Design review of an antibody Fv against a BMC domain-containing protein

The starting design is an antibody Fv that sits across a mostly helical face of a BMC domain-containing protein from Chloroflexota. All structures and outcomes here are computed predictions, untested by experiment.

Target sequence: MKGEQIMARTVGIIESRSLVDLMEATDRASKSADVRFVRYERIGEGRVATVMEGDIANLQIALEAARNGHHENGISTRLLTNVDPGLLGVFGLPGGKPWRW

Starting design: VH: QVKLQQSGAEFVKAGASVKLSCKTSGYNFRYRKMHWVKQSPGQGLEWIGEIYPDDDKTNYNQKFKGKATLTVDKSSSTAYMHLNSLTSEDSAVYYCTSGLGFDFSWGQGTTVTVSS VL: DIELTQSPLSLPVSLGDQASISCTSSQSLVDDNGFNQLHWYLQKPGQSPKLLIYTASYRHSGVPDRFSGSGSGTDFTLKISRVEAADLGIYFCSQSLDKPRTFGGGTKLEIK

The predicted pose of the binder on its target:
């Protein structure tokens, strides 16, 4: 098992304009590596996102899996390290509010 | 625990073909790319290509197009590499790996020896 | 193709020495997230390569902290602060930014 400890808050984001495509990409990502699903979010303008956390290696594997396979509406991904504690709510992590709009 | 078990050594004549196997366990084979790497005498490493088991999509290093063909059997979690029209330049150790750069596991290698 | 040039090709050391290995890329290895897609492997005699450092500076699980990676863009360094017998072998850098994936030519760490 990998990802037992996160040295710094590292966040993976999967984005799509299709919830079905996002759910399929999230499923692939979760099955490809030891990462933790945090939440889905609506981010406005018809876009939806998945927030995940894990160590950097596992997140890179998972985000690659999200981009592969069924990319019908475009899947975009982002990996952020050293997430500022004041931004935890934006990403839906403990101690914050989900970001909206 | 991730394990990649490769098939045994191959001793073949020039002009022949060989099919190498890489049986995996301990991870979700369907959703991680499988890569193949050639290690030539003198220890150079060359990426041959990759296959995504979920949809069989492949990407090859141009140097190996026409030489190598990558396939998978999802039901047995096994990847294969077929090498055709073998020459002495194909004599090498061939590795499978479940990812490059972030890989936790390489196979033990399969030695292919091509005689004239 | 992205070319990786390692130096030195052979690095004789005494046990306990500090060792430093260079890898230079023909192109920047920084991806869209700002990560350097450069990785270091050790291949001991008779074994397959094993991951040491991923993403320029992150140690793989179980790798001692005497191994450190640094660098950004095109120039990367692997350092071993106190060489042990178990560290002997051939070190490769590799890049995962672009296809084909490529490797450096290797650096043999050996006893003087």
């Amino acid at each position: 098992m990998k990802g037992e400890q996160i040295m710094a808050r590292t966040v993976g984001i999967i984005e799509s304009r299709s919830l079905v495509d996002l759910m399929e990409a999230t499923d692939r990502a979760s099955k490809s590596a030891d990462v933790r699903f945090v939440r889905y979010e609506r981010i406005g303008e018809g876009r939806v996102a998945t927030v995940m956390e894990g160590d950097i290696a596992n997140l890179q594997i998972a985000l690659e899996a999200a981009r592969n396979g069924h990319h019908e509406n475009g899947i975009s991904t982002r990996l952020l390290t050293n997430v500022d504690p004041g931004l935890l709510g934006v990403f839906g992590l403990p101690g914050g509010k989900p970001w909206r709009w | 625990q991730v394990k990649l078990q490769q098939s045994g050594a191959e001793f073949v004549k020039a002009g022949a073909s060989v099919k190498l196997s890489c049986k995996t366990s301990g991870y979700n084979f369907r959703y991680r790319k499988m890569h193949w790497v050639k290690q030539s005498p003198g220890q150079g490493l060359e990426w041959i290509g990759e296959i995504y088991p979920d949809d069989d999509k492949t990407n090859y290093n141009q140097k190996f197009k026409g030489k190598a063909t990558l396939t998978v059997d999802k039901s047995s979690s096994t990847a294969y590499m077929h090498l055709n029209s073998l020459t002495s330049e194909d004599s090498a150790v061939y590795y499978c790996t479940s990812g490059l750069g972030f890989d936790f596991s390489w196979g033990q290698g399969t030695t292919v020896t091509v005689s004239s | 193709d992205i070319e990786l040039t390692q130096s030195p090709l052979s690095l004789p050391v005494s046990l306990g020495d500090q060792a430093s290995i260079s890898c230079t890329s023909s192109q920047s290895l920084v991806d869209d997230n700002g990560f350097n897609q450069l990785h270091w492997y050790l291949q001991k005699p008779g074994q397959s390569p094993k991951l040491l450092i991923y993403t320029a500076s992150y140690r793989h699980s179980g790798v001692p902290d005497r191994f450190s990676g640094s660098g950004s863009g095109t120039d990367f360094t692997l350092k071993i602060s106190r060489v042990e017998a178990a560290d002997l072998g051939i070190y490769f850098c590799s890049q995962s930014l672009d296809k084909p994936r490529t490797f450096g030519g290797g650096t043999k760490l050996e006893i003087k």

Numbering runs sequentially along each chain and follows no antibody convention. Heavy-chain Asn28 and Tyr31 cover the target helix bearing Arg28, Lys31 and Ser32. Heavy-chain Arg32, Phe102 and Phe104 gather around target Ile61, while heavy-chain Lys33 forms a salt bridge with target Glu64. Light-chain Gln37 and Thr55 hydrogen-bond to target Gln60, and light-chain Asn33 and Phe35 reach a target strand at Leu79. Each candidate is built on the best design so far, called the baseline, and compared with it.

The first candidate combines heavy-chain Phe102Pro with light-chain Tyr58Phe. The CDR-H3 phenylalanine rests against target Gln60 and Ile61, and the CDR-L2 tyrosine against target Ile56. Applied to the baseline, the pair is predicted to be binding-neutral and is not kept. Proline meets target Ala57 and Gln60, the light-chain ring still covers Ile56, and the salt bridge to target Glu64 disappears. Neither the CDR-H3 ring nor the tyrosine hydroxyl seems essential here.

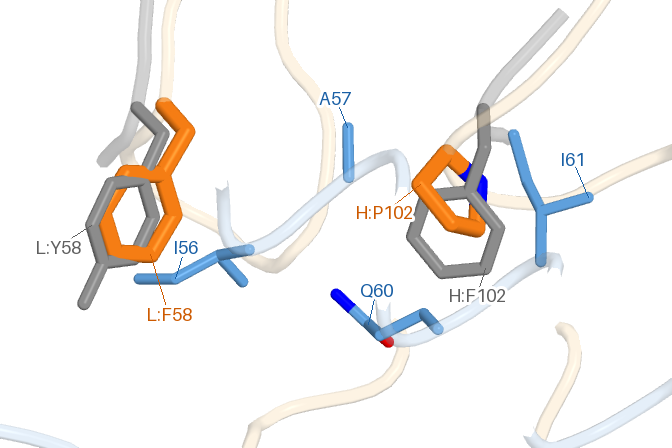
Heavy-chain Phe102Pro and light-chain Tyr58Phe, with old side chains in gray, new ones in orange, and target Ile56, Ala57, Gln60 and Ile61 in blue. Here and below, any dashes link polar atoms that lie close in one sampled model; the description keeps to bonds found in a majority of the models.

Next comes light-chain His60Tyr/Ser61Val, at CDR-L2 positions with no lasting contact with the target. Predicted affinity worsens, and the baseline stands. Neither new residue engages the target, although heavy-chain Phe102 gains a contact with target Ala57. The contacts do not explain the loss.

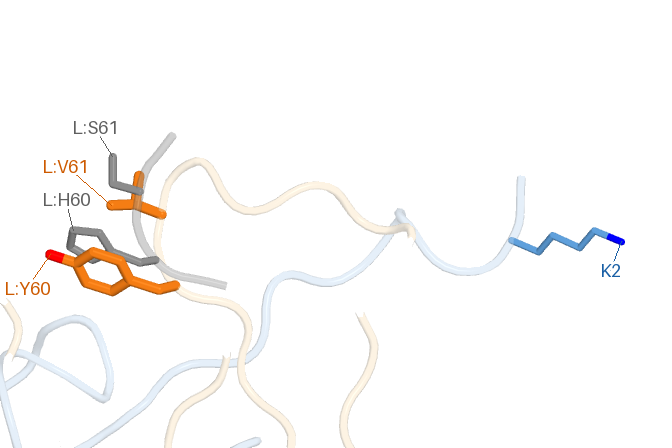
Light-chain His60Tyr/Ser61Val, shown with target Lys2.

Heavy-chain Phe102Thr with light-chain Asp32Asn replaces the ring against target Gln60 and Ile61 and a CDR-L1 aspartate that has no regular partner. Modelled affinity is roughly maintained, and neither substitution is carried forward. Threonine touches target Ala57 and Gln60, and the asparagine makes a backbone hydrogen bond with target Arg78. Heavy-chain position 102 again appears to tolerate a smaller residue.

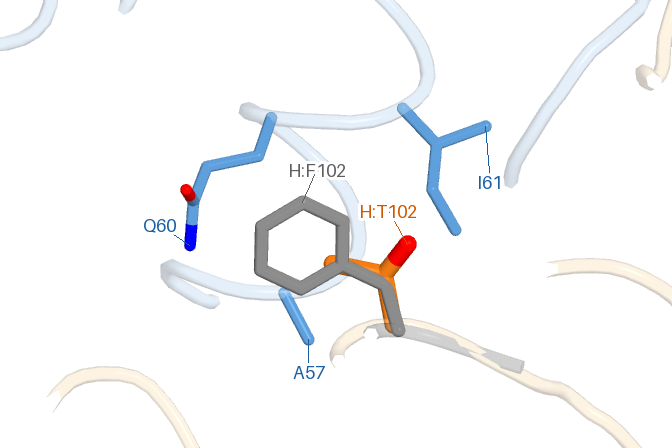
Heavy-chain Phe102Thr beside target Ala57, Gln60 and Ile61.

Heavy-chain Tyr52Phe with light-chain Tyr54His alters a CDR-H2 tyrosine lying on target Asn68 and a framework tyrosine lying on target Ala57. The pair is predicted to favor binding and becomes the baseline. Phenylalanine keeps Asn68 and adds target Arg28, while histidine keeps Ala57. A less polar ring may settle better in CDR-H2, or a smaller ring may fit better beside the alanine, but the two effects cannot be separated.

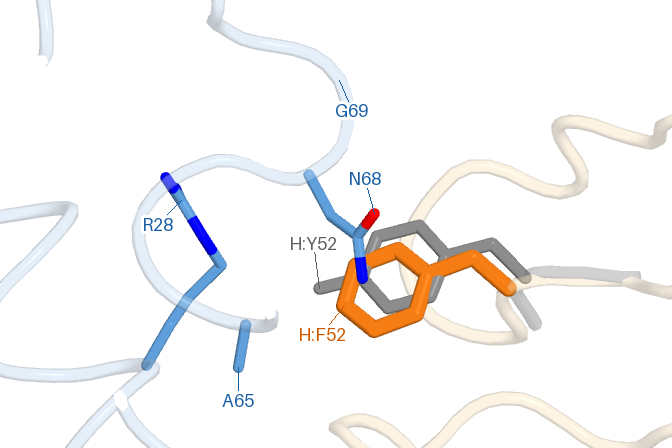
Heavy-chain Tyr52Phe among target Arg28, Ala65, Asn68 and Gly69.

The following candidate is heavy-chain Arg32Ile/Lys57Glu. In the baseline, this CDR-H1 arginine contacts target Ser32 and Ile61 and hydrogen-bonds to the serine's backbone, while the CDR-H2 lysine only grazes target His71. Predicted affinity worsens sharply, and the pair is dropped. No reliable bound arrangement emerges. Isoleucine cannot replace the arginine's side-chain hydrogen bond, which may matter, as may the considerable shift toward negative charge.

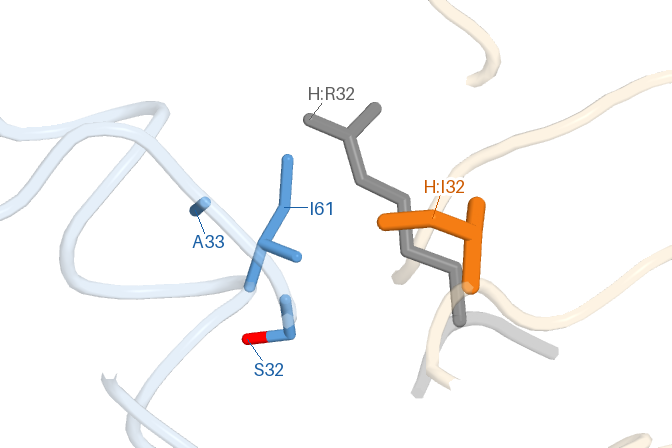
Heavy-chain Arg32Ile with target Ser32, Ala33 and Ile61.

Heavy-chain Asp54Glu/Gly101Ser is tried with light-chain Tyr58Ile. The CDR-H2 aspartate brushes target Arg28, the CDR-H3 glycine has no stable contact, and the tyrosine covers target Ile56. Computed affinity decreases, so the baseline is unchanged. Glutamate lightly meets target Gly69 and His70, serine grazes target Glu64, and isoleucine stays on Ile56. Light-chain Thr55 loses its hydrogen bond to target Gln60, possibly because a branched side chain in place of the nearby ring disturbs CDR-L2.

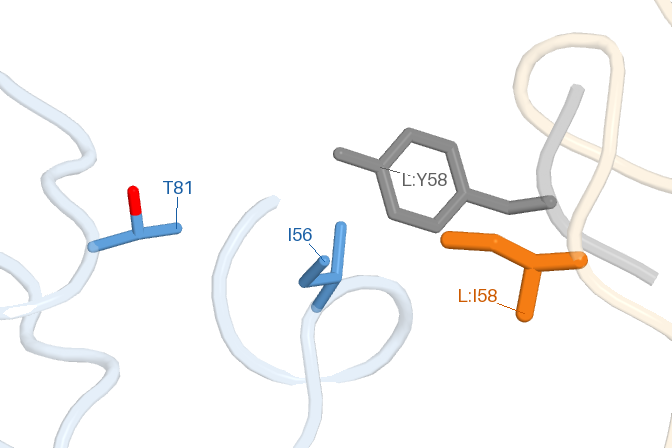
Light-chain Tyr58Ile beside target Ile56 and Thr81.

Heavy-chain Phe52Thr with light-chain Asn33Ile changes two separate parts of the interface. The phenylalanine lies against target Arg28 and Asn68, and the CDR-L1 asparagine hydrogen-bonds to target Arg78 and the backbone of Leu79. Together they are predicted to strongly disfavor binding and are set aside. The Fv cannot be placed with confidence, so the cause is uncertain. Losing either an aromatic surface or an amide suited to the strand's backbone could be costly.

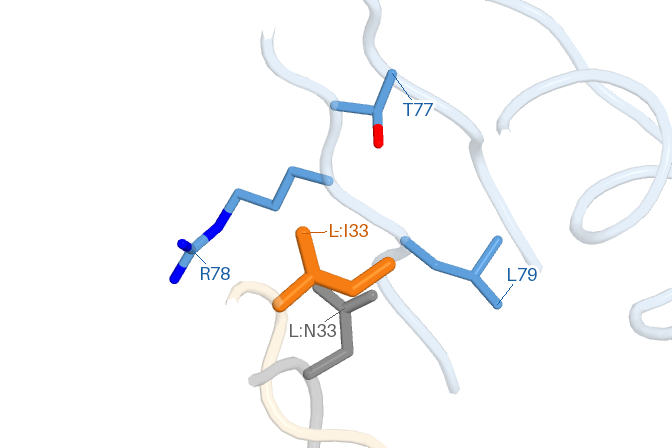
Light-chain Asn33Ile with target Thr77, Arg78 and Leu79.

Light-chain Asp32Asn/Asn33Thr replaces the same strand-binding asparagine and its neighbor, which is in faint contact with target Arg78. Expected affinity is far worse, and the candidate is discarded. Again there is no dependable model of the complex. Since Asp32Asn is tolerated in an earlier pairing, suspicion falls on the threonine, which is polar but may be too short and branched to reproduce the amide's hydrogen bonds.

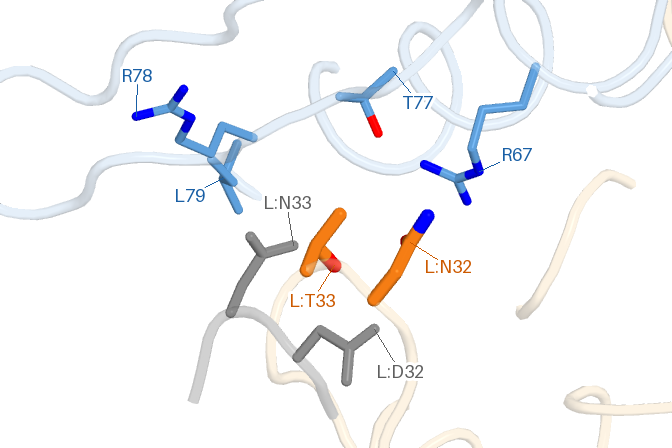
Light-chain Asp32Asn/Asn33Thr with target Arg67, Thr77, Arg78 and Leu79.

Heavy-chain Leu100Arg with light-chain Tyr58Phe changes a CDR-H3 leucine resting on target Ile61 and Glu64, along with the ring on target Ile56. Predicted affinity stays about level with the baseline, which is retained. Arginine preserves the leucine's contacts and hydrogen-bonds to target Gln60, but it also approaches target Arg67, so repulsion may offset the new bond. The phenylalanine again holds its place on Ile56.

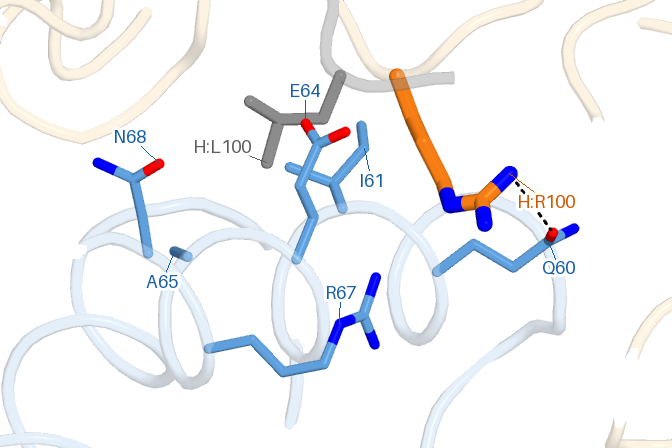
Heavy-chain Leu100Arg among target Gln60, Ile61, Glu64 and Arg67.

Heavy-chain Asn28Arg with light-chain Asn33Arg replaces one asparagine touching target Lys31 and another bonded to target Arg78 and Leu79. In the prediction this heavily disfavors binding, and neither is kept. The complex is too uncertain to show new contacts. Both substitutions put a long, positive side chain where the target is already positive, making repulsion and crowding plausible causes.

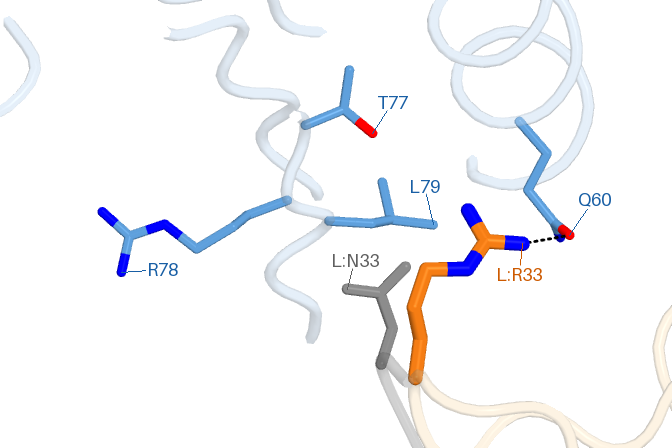
Light-chain Asn33Arg with target Gln60, Thr77, Arg78 and Leu79.

Heavy-chain Asp54Glu returns, now with light-chain Arg101Leu. The aspartate just reaches target Arg28, and the CDR-L3 arginine makes no consistent contact. Predicted affinity improves, and both enter the baseline. Glutamate only skims target Gly69, and leucine has no steady partner. The gains lie elsewhere: heavy-chain Asp55 hydrogen-bonds to the backbone of target Gly69, and heavy-chain Phe52 and Phe102 pick up target Ala65 and Ile61, respectively. This suggests an indirect improvement in how the loops sit, to which either substitution could contribute.

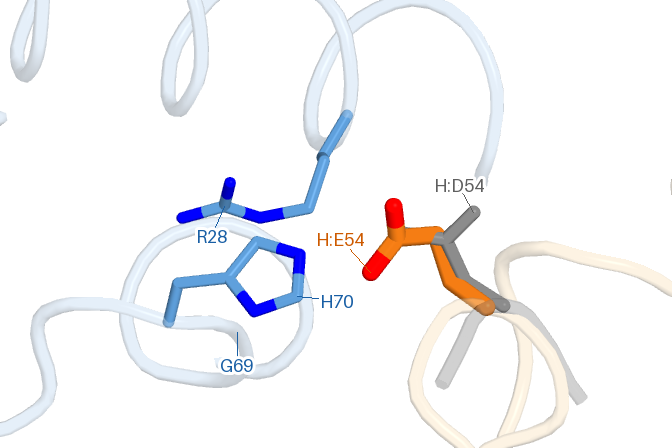
Heavy-chain Asp54Glu near target Arg28, Gly69 and His70.

Heavy-chain Arg32Leu with light-chain His54Val puts aliphatic side chains at positions touching target Ile61 and Ala57, respectively. Computed affinity decreases greatly, and the pair is rejected. Leucine contacts target Ser32, Ile61 and Ala65, valine contacts target Ile56 and Ala57, and heavy-chain Glu54 gains a salt bridge to target Arg28. However, heavy-chain Tyr31 leaves target Ser32, and heavy-chain Lys33 lets go of target Glu64. The added contacts apparently fail to compensate for a disturbed CDR-H1.

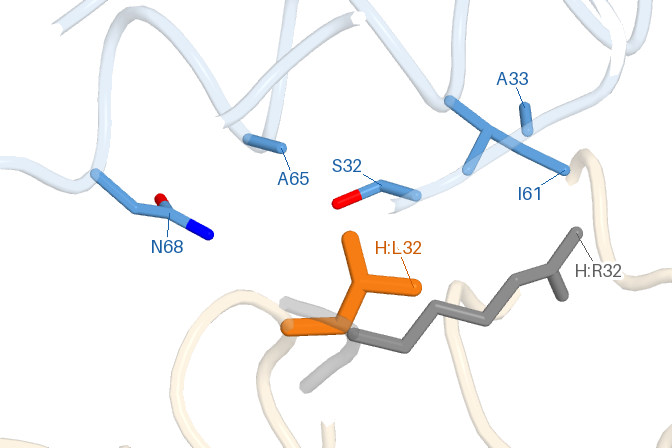
Heavy-chain Arg32Leu among target Ser32, Ala33, Ile61, Ala65 and Asn68.

Heavy-chain Lys33Glu with light-chain Tyr58His changes the lysine paired with target Glu64 and the tyrosine on target Ile56. Applied to the baseline, these are predicted to disfavor binding by a wide margin and are not adopted. The new glutamate sits near the like charge of Glu64, histidine loses steady contact with the target, and heavy-chain Asp55 gives up its bond to target Gly69. Charge repulsion and the loss of cover on Ile56 probably both contribute.

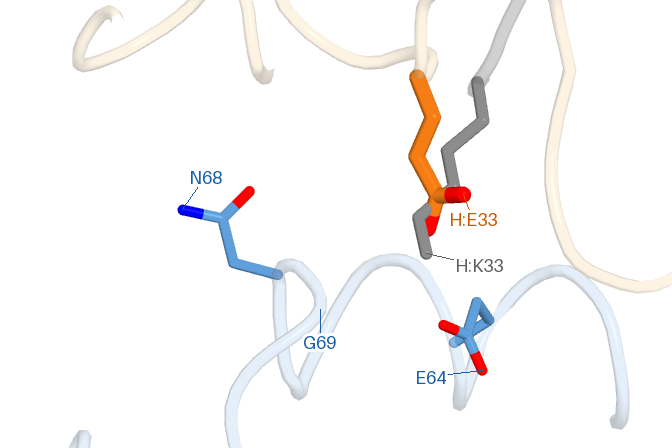
Heavy-chain Lys33Glu with target Glu64, Asn68 and Gly69.

Heavy-chain Gly101Ser with light-chain Leu97Val/Lys99Ile alters CDR-H3 and CDR-L3 residues that have no persistent target contact. Modelled affinity improves, and all three are carried forward. None of the new residues engages the target steadily either. Heavy-chain Glu54 now rests on target His70, while heavy-chain Lys33 loses its salt bridge but stays against target Glu64. These contacts do little to explain the gain, which may come from loop shape. With Asp54Glu and Gly101Ser both now accepted, light-chain Tyr58Ile looks the likelier cause of their earlier setback, although the background differs.

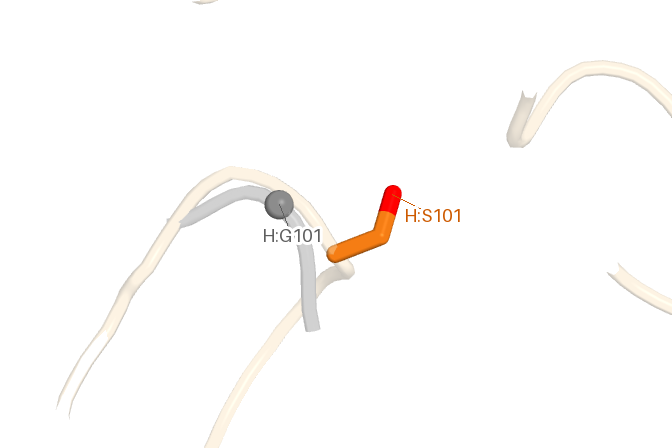
Heavy-chain Gly101Ser, with no target residue near enough to be drawn.

Heavy-chain Tyr31Gln/Phe52Leu replaces one ring spanning target Arg28, Lys31 and Ser32 and another spanning target Ala65, Asn68 and Gly69. Relative to the baseline, predicted affinity falls steeply, and both rings stay. Glutamine retains only Arg28 and leucine only Asn68, and the hydrogen bond from heavy-chain Arg32 to target Ser32 is lost. Broad aromatic faces probably cover these patches, and support neighboring contacts, better than the smaller replacements can.

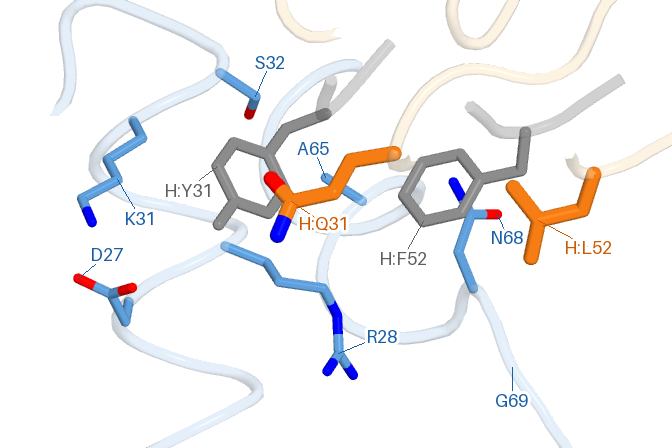
Heavy-chain Tyr31Gln/Phe52Leu with target Arg28, Lys31, Ser32, Ala65, Asn68 and Gly69.

Heavy-chain Arg32Asn/Phe52Tyr shortens the arginine that bonds to target Ser32 and lies on Ile61, and returns a hydroxyl to the ring on target Ala65, Asn68 and Gly69. Predicted affinity is much worse, so the baseline holds. Asparagine scarcely reaches Ser32 and Ile61, tyrosine sits on target Arg28 and Asn68, and heavy-chain Glu54 and Asp55 lose packing against target His70 and Gly69. Lost reach at position 32 is a likely factor, although the hydroxyl may also displace CDR-H2.

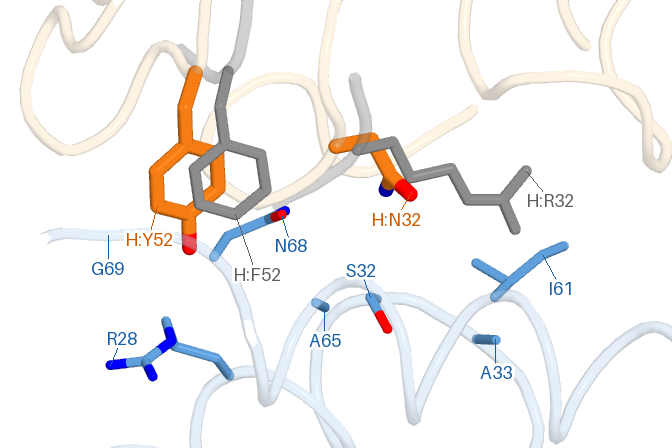
Heavy-chain Arg32Asn/Phe52Tyr with target Arg28, Ser32, Ile61, Ala65, Asn68 and Gly69.

The best design overall carries heavy-chain Tyr52Phe/Asp54Glu/Gly101Ser and light-chain Tyr54His/Leu97Val/Lys99Ile/Arg101Leu. It is predicted to bind far better than the starting design, and its interface is modelled with confidence.

Final design: VH: QVKLQQSGAEFVKAGASVKLSCKTSGYNFRYRKMHWVKQSPGQGLEWIGEIFPEDDKTNYNQKFKGKATLTVDKSSSTAYMHLNSLTSEDSAVYYCTSGLSFDFSWGQGTTVTVSS VL: DIELTQSPLSLPVSLGDQASISCTSSQSLVDDNGFNQLHWYLQKPGQSPKLLIHTASYRHSGVPDRFSGSGSGTDFTLKISRVEAADLGIYFCSQSVDIPLTFGGGTKLEIK

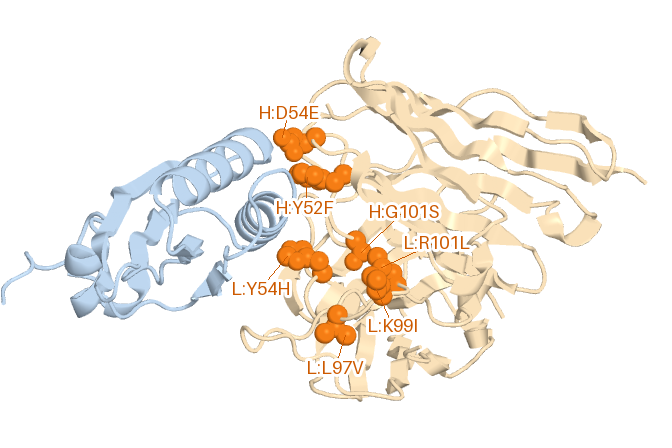
The whole final complex, with the target in pale blue, the binder in pale orange and the side chains that differ from the start as orange spheres.

Against this target, the predictions most consistently favor arginine at heavy-chain 32, long enough to reach both target Ile61 and the Ser32 backbone, and asparagine at light-chain 33, whose amide suits the backbone of target Leu79. Every candidate replacing either fares far worse, though always with a second substitution present. The predictions also favor aromatic cover from heavy-chain Tyr31 and Phe52, and tyrosine or phenylalanine at light-chain 58 over target Ile56. The best design adds hydrogen bonds from heavy-chain Glu54 and Asp55 to the target backbone at His70 and Gly69. It keeps light-chain Phe35 on the target's hydrophobic Ile56 and Leu79, and light-chain Gln37 and Thr55 on target Gln60, although no candidate tests those positions.

Heavy-chain 100 and 102 appear to leave room for variation, and changes in CDR-H3 and CDR-L3 outside direct contact accompany predicted gains. The salt bridge to target Glu64 seems dispensable, but the predictions argue against an acid facing it from heavy-chain 33. They also discourage new positive charge beside target Lys31 and Arg78, and trading the rings at heavy-chain 31 and 52 or light-chain 58 for smaller side chains.